User: How can a helical minibinder grip a surface that mixes aromatic rings and prolines with charged arginines and glycine-containing loops? The target is a putative gamma-glutamylcyclotransferase from Magnetospirillum.

Target sequence: MNLFFFGTLMDTDVRTIVCGCYLPVRPAILRGWRRPHVAGRHYPMLVARPGGRVDGVVAENVDAESLRRLQIYEGWEYELHPFRLETMQGPLAAHVFVCPPGIAHAEPEWRLDHWRLRHKRVFLPELRRQMTRALTDDGLRSRAAGQKLWPGA

Starting binder: MSAEEEIEEILRIMGDYLTPEEYAEVERKLKEAEDPERRKEAFEELVKVLRSGELKIGAYALYALIQQGIKEGKSYEEILRNLLEMVRILLE

Predicted structure:
């Protein structure tokens, strides 16, 4: 399965902690969308916008263990849906974790460089703790922690 | 461009990816959506047809665009125009 990342998983440190290994990516564009903040949060969501574009990254042939860990990170409510990406090597089919309907977005557009500057330093140690706990609990189906793992920080 | 012309163009672009049965159902649902009382259900059924077929890639994008248009109170003509733009982006 090919996966497109448009938010915090674009950051190599975040993606490595979540997947438990280095997961290589390359640049990709998702057209017809924009990437505002989830209201009251430090992470983005996709909002449909004809003429819009989201510059992200794609991981190809993602293995089952990485996918399981990515689902734990994204939470139970986030579902994979198929999309078409543009890459330097041409069109590519991939899946994207998208938030449920009814989630409010807020301005401005989310930026990785802003998130790295403002939030990453506090986020990474908490991410390590939460991923370790989630994996030892084997609790994806049984927990209210189906929410995204990072705090609103 | 009229609603009828937009429907024809949407179907022309989608048609290469639809069975004859899917084509007829998509056309029917696009036309049914002109009625405000049937609009939401008609578009939901249209997206179901797409999810089950060759156009499942991009079906979520069309669903999200339609739902946002309905929530924002866009007219039928505005929803069709936005659908046509998205279909061109996805399939052309």
């Amino acid at each position: 399965m090919n996966l497109f990342f448009f938010g915090t998983l674009m950051d190599t440190d975040v993606r490595t902690i979540v997947c438990g290994c280095y997961l290589p990516v390359r640049p990709a564009i998702l057209r017809g969308w924009r990437r505002p903040h989830v209201a009251g949060r430090h992470y983005p969501m996709l909002v449909a916008r004809p003429g819009g574009r989201v510059d992200g990254v794609v991981a190809e042939n993602v293995d089952a263990e990485s996918l399981r860990r990515l689902q734990i990170y994204e939470g139970w409510e986030y579902e994979l849906h198929p999309f078409r990406l543009e890459t330097m090597q041409g069109p590519l089919a991939a899946h994207v974790f998208v938030c449920p309907p009814g989630i409010a977005h807020a301005e401005p557009e989310w930026r990785l460089d802003h998130w790295r500057l403002r939030h990453k330093r506090v986020f990474l140690p908490e991410l390590r703790r939460q991923m370790t706990r989630a994996l030892t609990d084997d609790g994806l189906r049984s927990r209210a922690a189906g929410q995204k793992l990072w705090p609103g920080a | 461009m009229s609603a009828e012309e937009e429907i024809e163009e949407i179907l022309r672009i989608m048609g290469d990816y639809l069975t004859p049965e899917e084509y007829a159902e998509v056309e029917r649902k696009l036309k049914e959506a002109e009625d405000p009382e049937r609009r939401k259900e008609a578009f939901e059924e249209l997206v179901k047809v797409l999810r089950s077929g060759e156009l499942k890639i991009g079906a979520y994008a069309l669903y999200a665009l339609i739902q946002q248009g309905i929530k924002e109170g866009k007219s039928y003509e505005e929803i069709l125009r936005n659908l046509l733009e998205m279909v061109r982006i996805l399939l052309e």

Expert: It has to cover nonpolar groups while leaving polar ones with partners or water. All structures and outcomes here come from computer prediction, with nothing measured in a lab.

The binder starts with helix 4 against target W33, H81, F83, R84, V98, A48 and P50, and helix 5 against target G32, P50 and R84. Each mutant is built on, and compared with, the best binder so far, called the working design.

User: What does I57Q do in binder helix 4?

Expert: It is predicted to bind much better and becomes the working design. Isoleucine lies against target F83 and R84, whereas glutamine lies against P82 and F83. No new hydrogen bond appears, so the gain may come from a flexible side chain that fits this strand better than one branched at the beta carbon, next to the backbone.

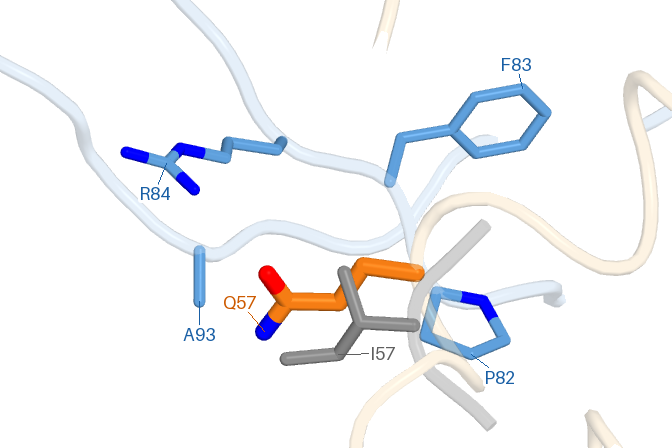
I57Q is shown near target P82, F83 and R84, with the old side chain gray, the new one orange and target residues blue. In every panel, a dashed line is a polar contact in that particular model; some don't hold up in repeat predictions, and the text doesn't count them.

User: And Y60T with Q68L?

Expert: The pair underperforms badly in silico, with no reliable docked arrangement. Binder Y60 covers target W33, H81, F83 and V98, a span threonine is probably too short for. Leucine cannot repeat the side-chain hydrogen bond from binder Q68 to the target's A48 backbone. Either loss could be responsible.

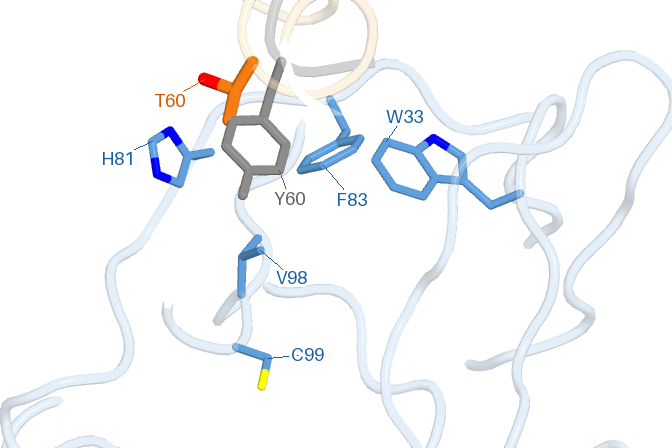
Y60T is overlaid on the earlier design's pose, near target W33, H81, F83 and V98.

User: How about Q57V with E85A?

Expert: The modelled interaction gets much weaker. Valine keeps target P82 and F83 and adds R84, while alanine in helix 5 rests on target P50 as glutamate did. These contacts do not explain the drop, although valine does bring beta branching back to position 57.

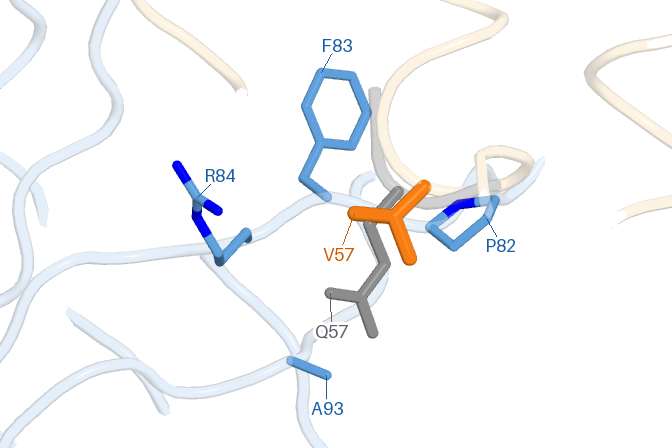
Q57V is shown beside target P82, F83 and R84.

User: What if Q57R, A61G, L65F and Q68N come together?

Expert: That is predicted to be very damaging, and the binder's placement becomes uncertain. Arginine brings positive charge near target R84, and glycine removes the methyl group resting on target W33. Phenylalanine adds bulk where leucine meets target A48 and P50, and asparagine may fall short of the A48 backbone. No substitution can be singled out.

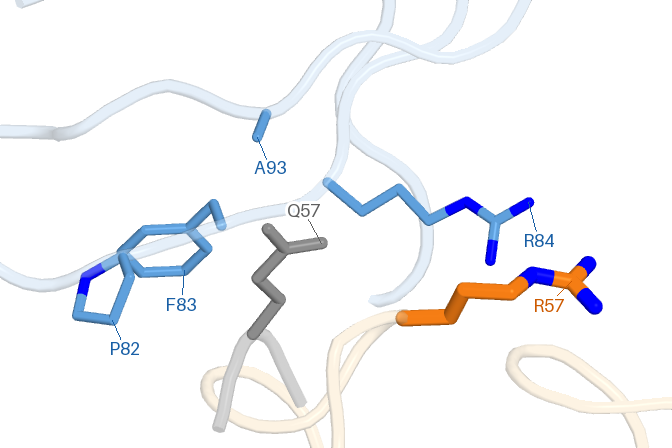
Q57R is superimposed on the earlier design's pose, beside target P82, F83 and R84.

User: What happens with A64V and L65K?

Expert: This mutant is predicted to bind far worse, and no dependable complex emerges. Binder A64 sits against target W33, where valine may be too wide. Lysine puts a charge where binder L65 covers the nonpolar A48 and P50 of the target, which could also be costly.

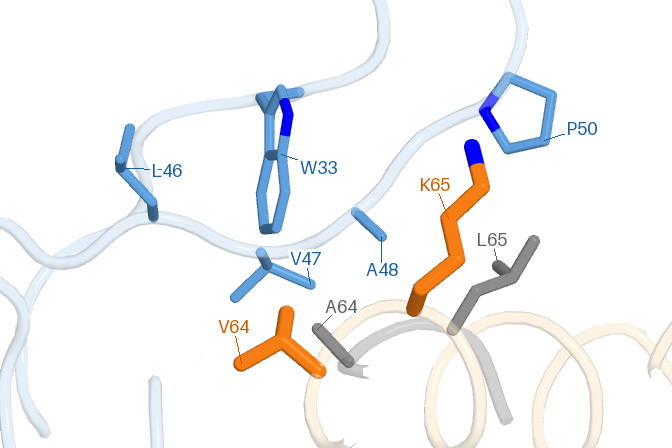
A64V and L65K are shown with target W33, A48 and P50.

User: And two tyrosines, R51Y and Q68Y?

Expert: They underperform by a wide margin in silico, leaving the docking unresolved. Binder R51, in helix 3, only grazes target H81, while Q68 hydrogen-bonds to the target's A48 backbone. A rigid ring is unlikely to reproduce that bond, though the change at 51 may also contribute.

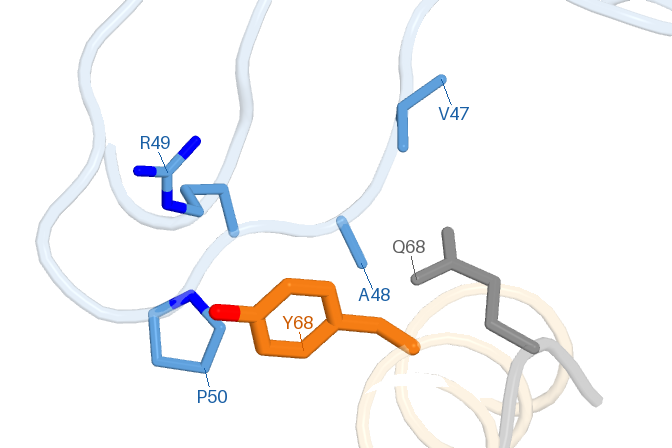
Q68Y is shown beside the target loop from V47 to P50.

User: What about Q57F with E85A?

Expert: This combination is predicted to be advantageous, and both substitutions enter the working design. Phenylalanine keeps target P82 and F83 and extends to R84 and A93, while A85 stays on target P50. The Q57V mutant also carried E85A, so phenylalanine clearly outranks valine here, perhaps because its ring covers more of the strands. The separate effect of E85A is unknown.

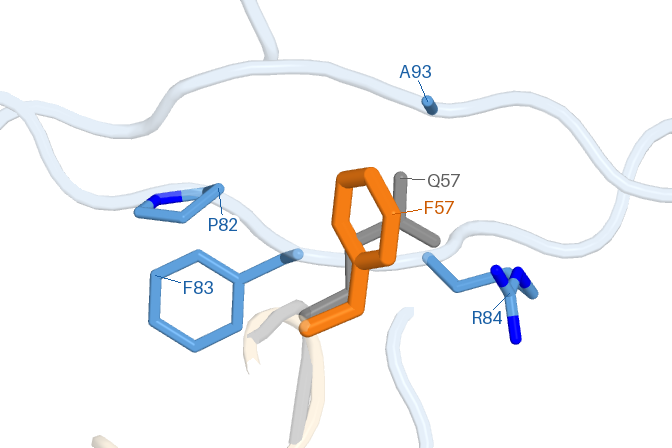
Q57F is shown with target P82, F83, R84 and A93.

User: What does M86N do in helix 5?

Expert: The modelled interaction weakens sharply, and the binder has no trustworthy position. Methionine lies against target G32 and P50. Its long, flexible, nonpolar chain probably fills the space between those loops, where a short amide would pack poorly and need hydrogen-bond partners.

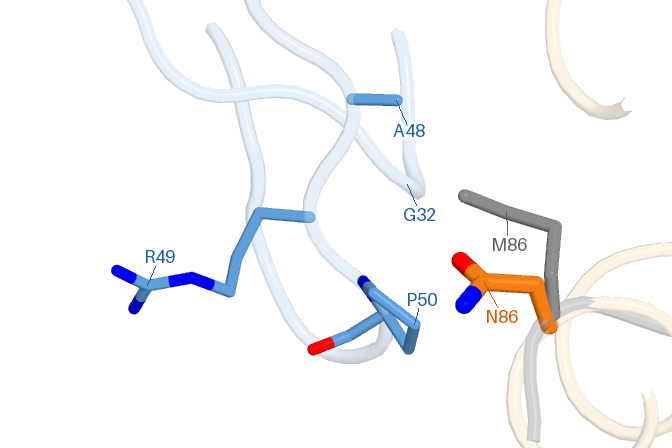
M86N is laid onto the earlier design's pose, near target G32, A48, R49 and P50.

User: And L65M with A85F?

Expert: Predicted binding is much worse, with no convincing docked structure. Both binder positions meet target P50, and L65 also meets A48. The replacements are nonpolar, so shape is the likelier problem: the ring may crowd the loop, or methionine may fit less snugly than leucine.

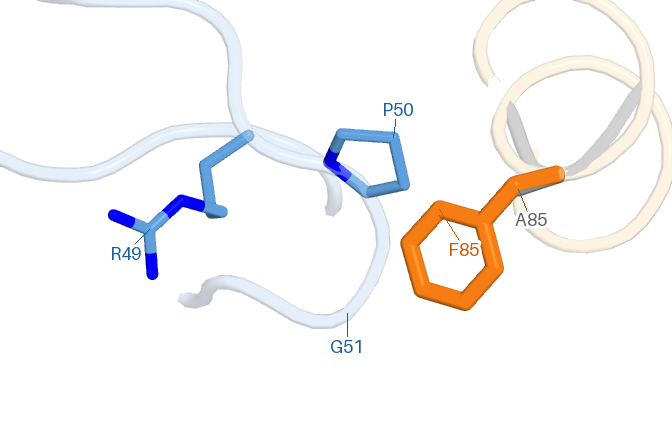
A85F is overlaid on the earlier design's pose, beside target R49, P50 and G51.

User: How does F57I fare?

Expert: It underperforms heavily in silico. Isoleucine keeps target P82 and F83 but gives up R84 and A93, and a new contact between binder I89 and target P50 does not compensate. Isoleucine now trails both glutamine and phenylalanine, suggesting that shape matters more here than hydrophobicity.

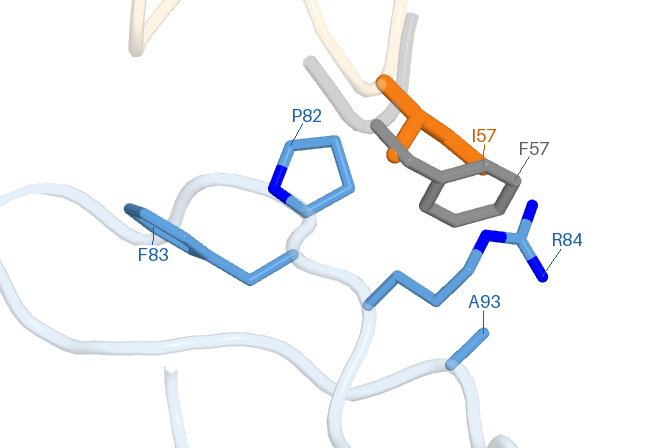
F57I is shown next to target P82, F83, R84 and A93.

User: What about A64I?

Expert: The substitution is predicted to be strongly damaging. Alanine touches target W33, and isoleucine touches both W33 and A48. Despite that added contact, the bulkier group probably keeps helix 4 from settling close to the tryptophan.

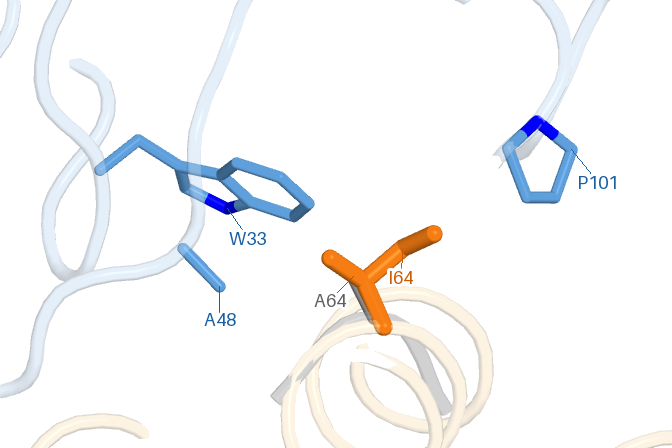
A64I is shown with target W33, A48 and P101.

User: And F57V with I89A?

Expert: The modelled interaction gets weaker. Valine retains target P82, F83 and R84 but loses A93. Binder I89 only brushes target R31, G32 and G51, and alanine brushes just G51. The result fits the earlier trouble with beta branching at 57, but the substitutions cannot be separated.

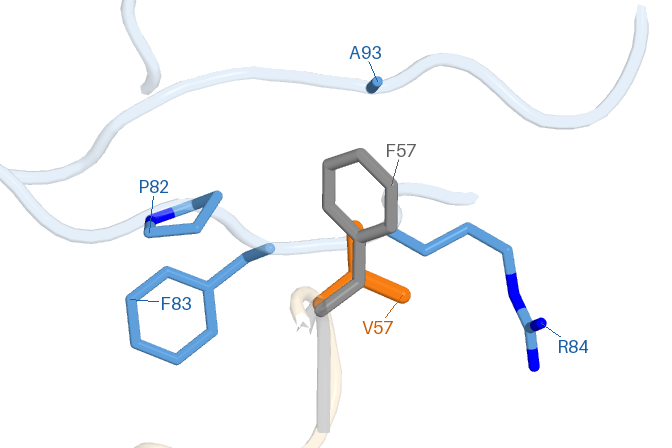
F57V is shown beside target P82, F83, R84 and A93.

User: What do L65A and Q68V do?

Expert: Together they are predicted to bind far worse, and the binding geometry is left uncertain. Alanine removes most of the leucine surface covering target A48 and P50. In this working design, binder Q68 only skims target V47 and A48, so the leucine looks like the larger loss, though that is an inference.

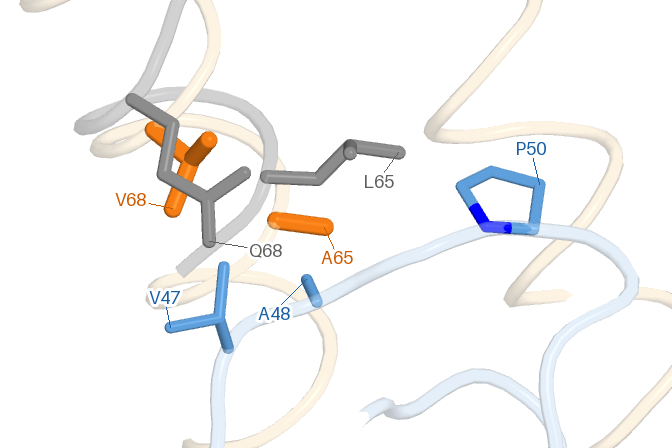
L65A and Q68V are shown with target V47, A48 and P50.

User: What about F57Q, G58D, I89D and L91K together?

Expert: The mutant outperforms the working design in silico and replaces it, with all four substitutions kept. Glutamine holds target P82, F83 and R84 but loses A93. Binder G58 had no consistent contact, whereas D58 forms a salt bridge with target R84. D89 turns a glancing contact into a hydrogen bond to the target's G51 backbone. K91, replacing a leucine with no stable contact, brings positive charge near R84, which is not obviously helpful.

Binder M86 also gains target A48 and R49, and binder L90 gains a backbone hydrogen bond to R84. The new polar pairings plausibly drive the improvement, but none is tested alone.

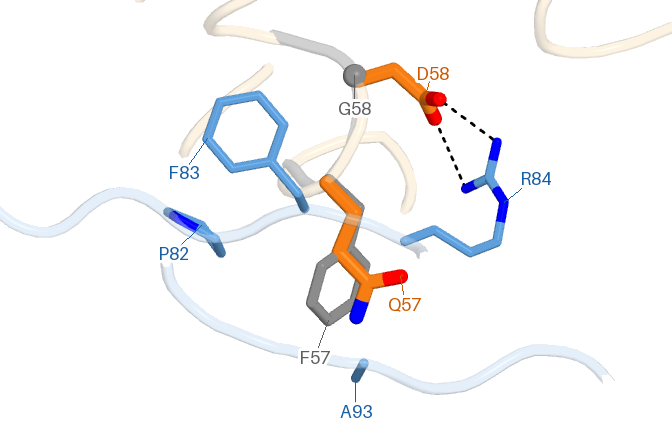
F57Q and G58D are shown with target P82, F83, R84 and A93.

User: What does L90E do?

Expert: It is predicted to be highly damaging. Glutamate forms a salt bridge with target R84, but leucine's packing against target R31 and its backbone hydrogen bond to R84 are gone. Binder M86 also loses target A48 and R49. The charge pair seems to come at the cost of seating helix 5 properly.

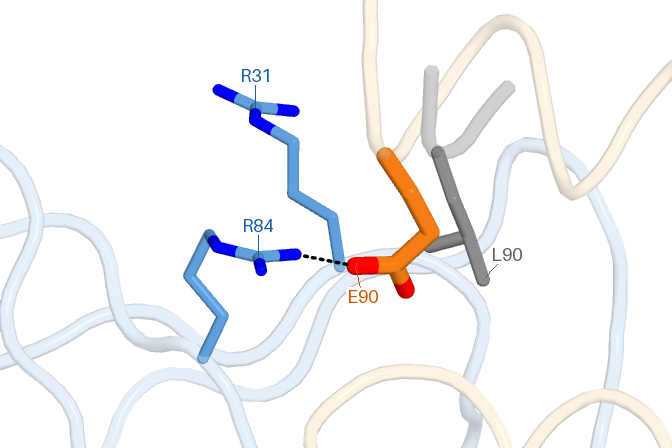
L90E is shown with target R31 and R84.

User: And Q57V with K71R?

Expert: The modelled interaction becomes far weaker. Glutamine lies along target P82, F83 and R84, while valine hardly reaches R84. Binder K71 hydrogen-bonds to the target's G102 backbone, which arginine only grazes. Binder K91 also moves away from R84, but any relief of repulsion is not enough. Both substitutions lose contacts, so either may matter.

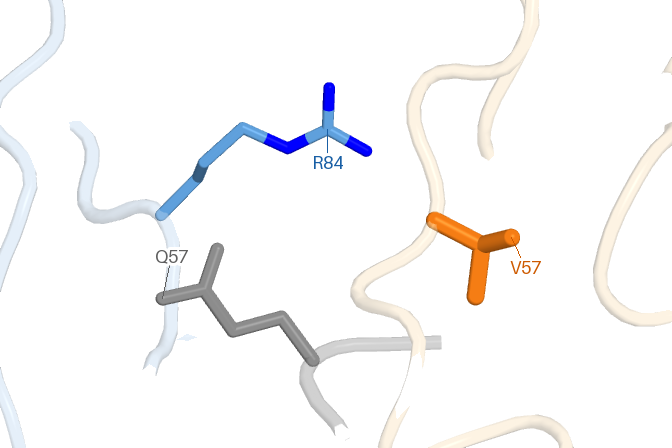
Q57V is shown near target R84, with the old binder laid onto the new pose.

User: How does L65P come out?

Expert: It underperforms severely in silico, with no credible bound arrangement. Leucine's cover of target A48 and P50 is removed, and proline lacks the backbone NH that a helix needs. The result may therefore reflect a distorted helix 4 as much as lost packing.

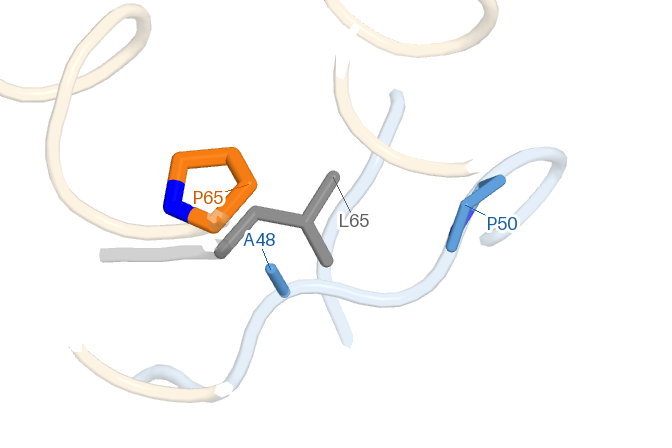
L65P is shown beside target A48 and P50.

User: And Y60I?

Expert: It is predicted to bind worse. Isoleucine touches the same target residues as tyrosine, W33, H81, F83 and V98, so the contacts alone do not explain the decline. A broad, flat ring may simply fill this largely aromatic patch better.

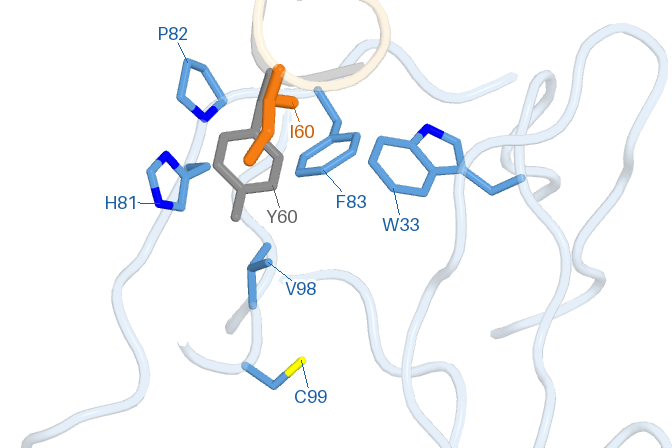
Y60I is shown among target W33, H81, F83 and V98.

User: Which design comes out best overall?

Expert: It is the working design carrying I57Q, G58D, E85A, I89D and L91K relative to the start. It is predicted to bind far better than the starting binder, and its interface is modelled with confidence.

Final binder: MSAEEEIEEILRIMGDYLTPEEYAEVERKLKEAEDPERRKEAFEELVKVLRSGELKQDAYALYALIQQGIKEGKSYEEILRNLLAMVRDLKE

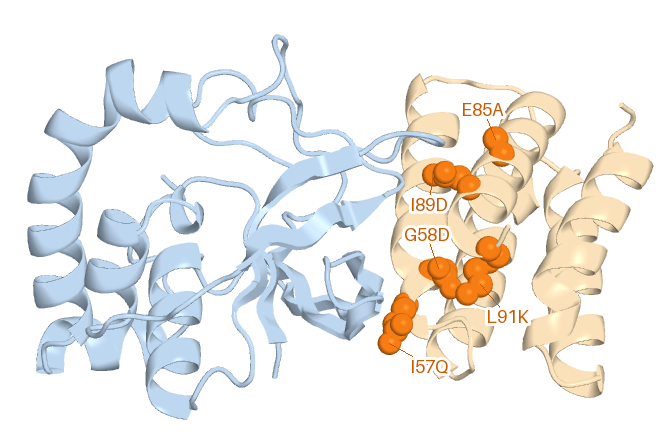
The final complex shows the target in pale blue and the binder in pale orange, with side chains that differ from the start as orange spheres.

User: So what does this target want from a binder?

Expert: The predictions favor a close nonpolar fit with polar partners around it. On binder helix 4, that means an aromatic Y60 against target W33, H81, F83 and V98, a small A64 against W33, and glutamine or phenylalanine at 57 along P82 to R84. A61 on target W33 and L65 on A48 and P50 look worth keeping, though the evidence comes from combined substitutions or a proline. On helix 5, the predictions favor long nonpolar side chains, with M86 between the target's G32 and P50 loops and L90 against R31.

The best design also pairs binder D58 with target R84, and binder Q68, K71 and D89 with the target backbone at A48, G102 and G51, although their individual value is untested. The predictions argue against beta branching at 57, bulk at 64, proline at 65, a short polar group at 86, and trading the leucine at 90 for a salt bridge.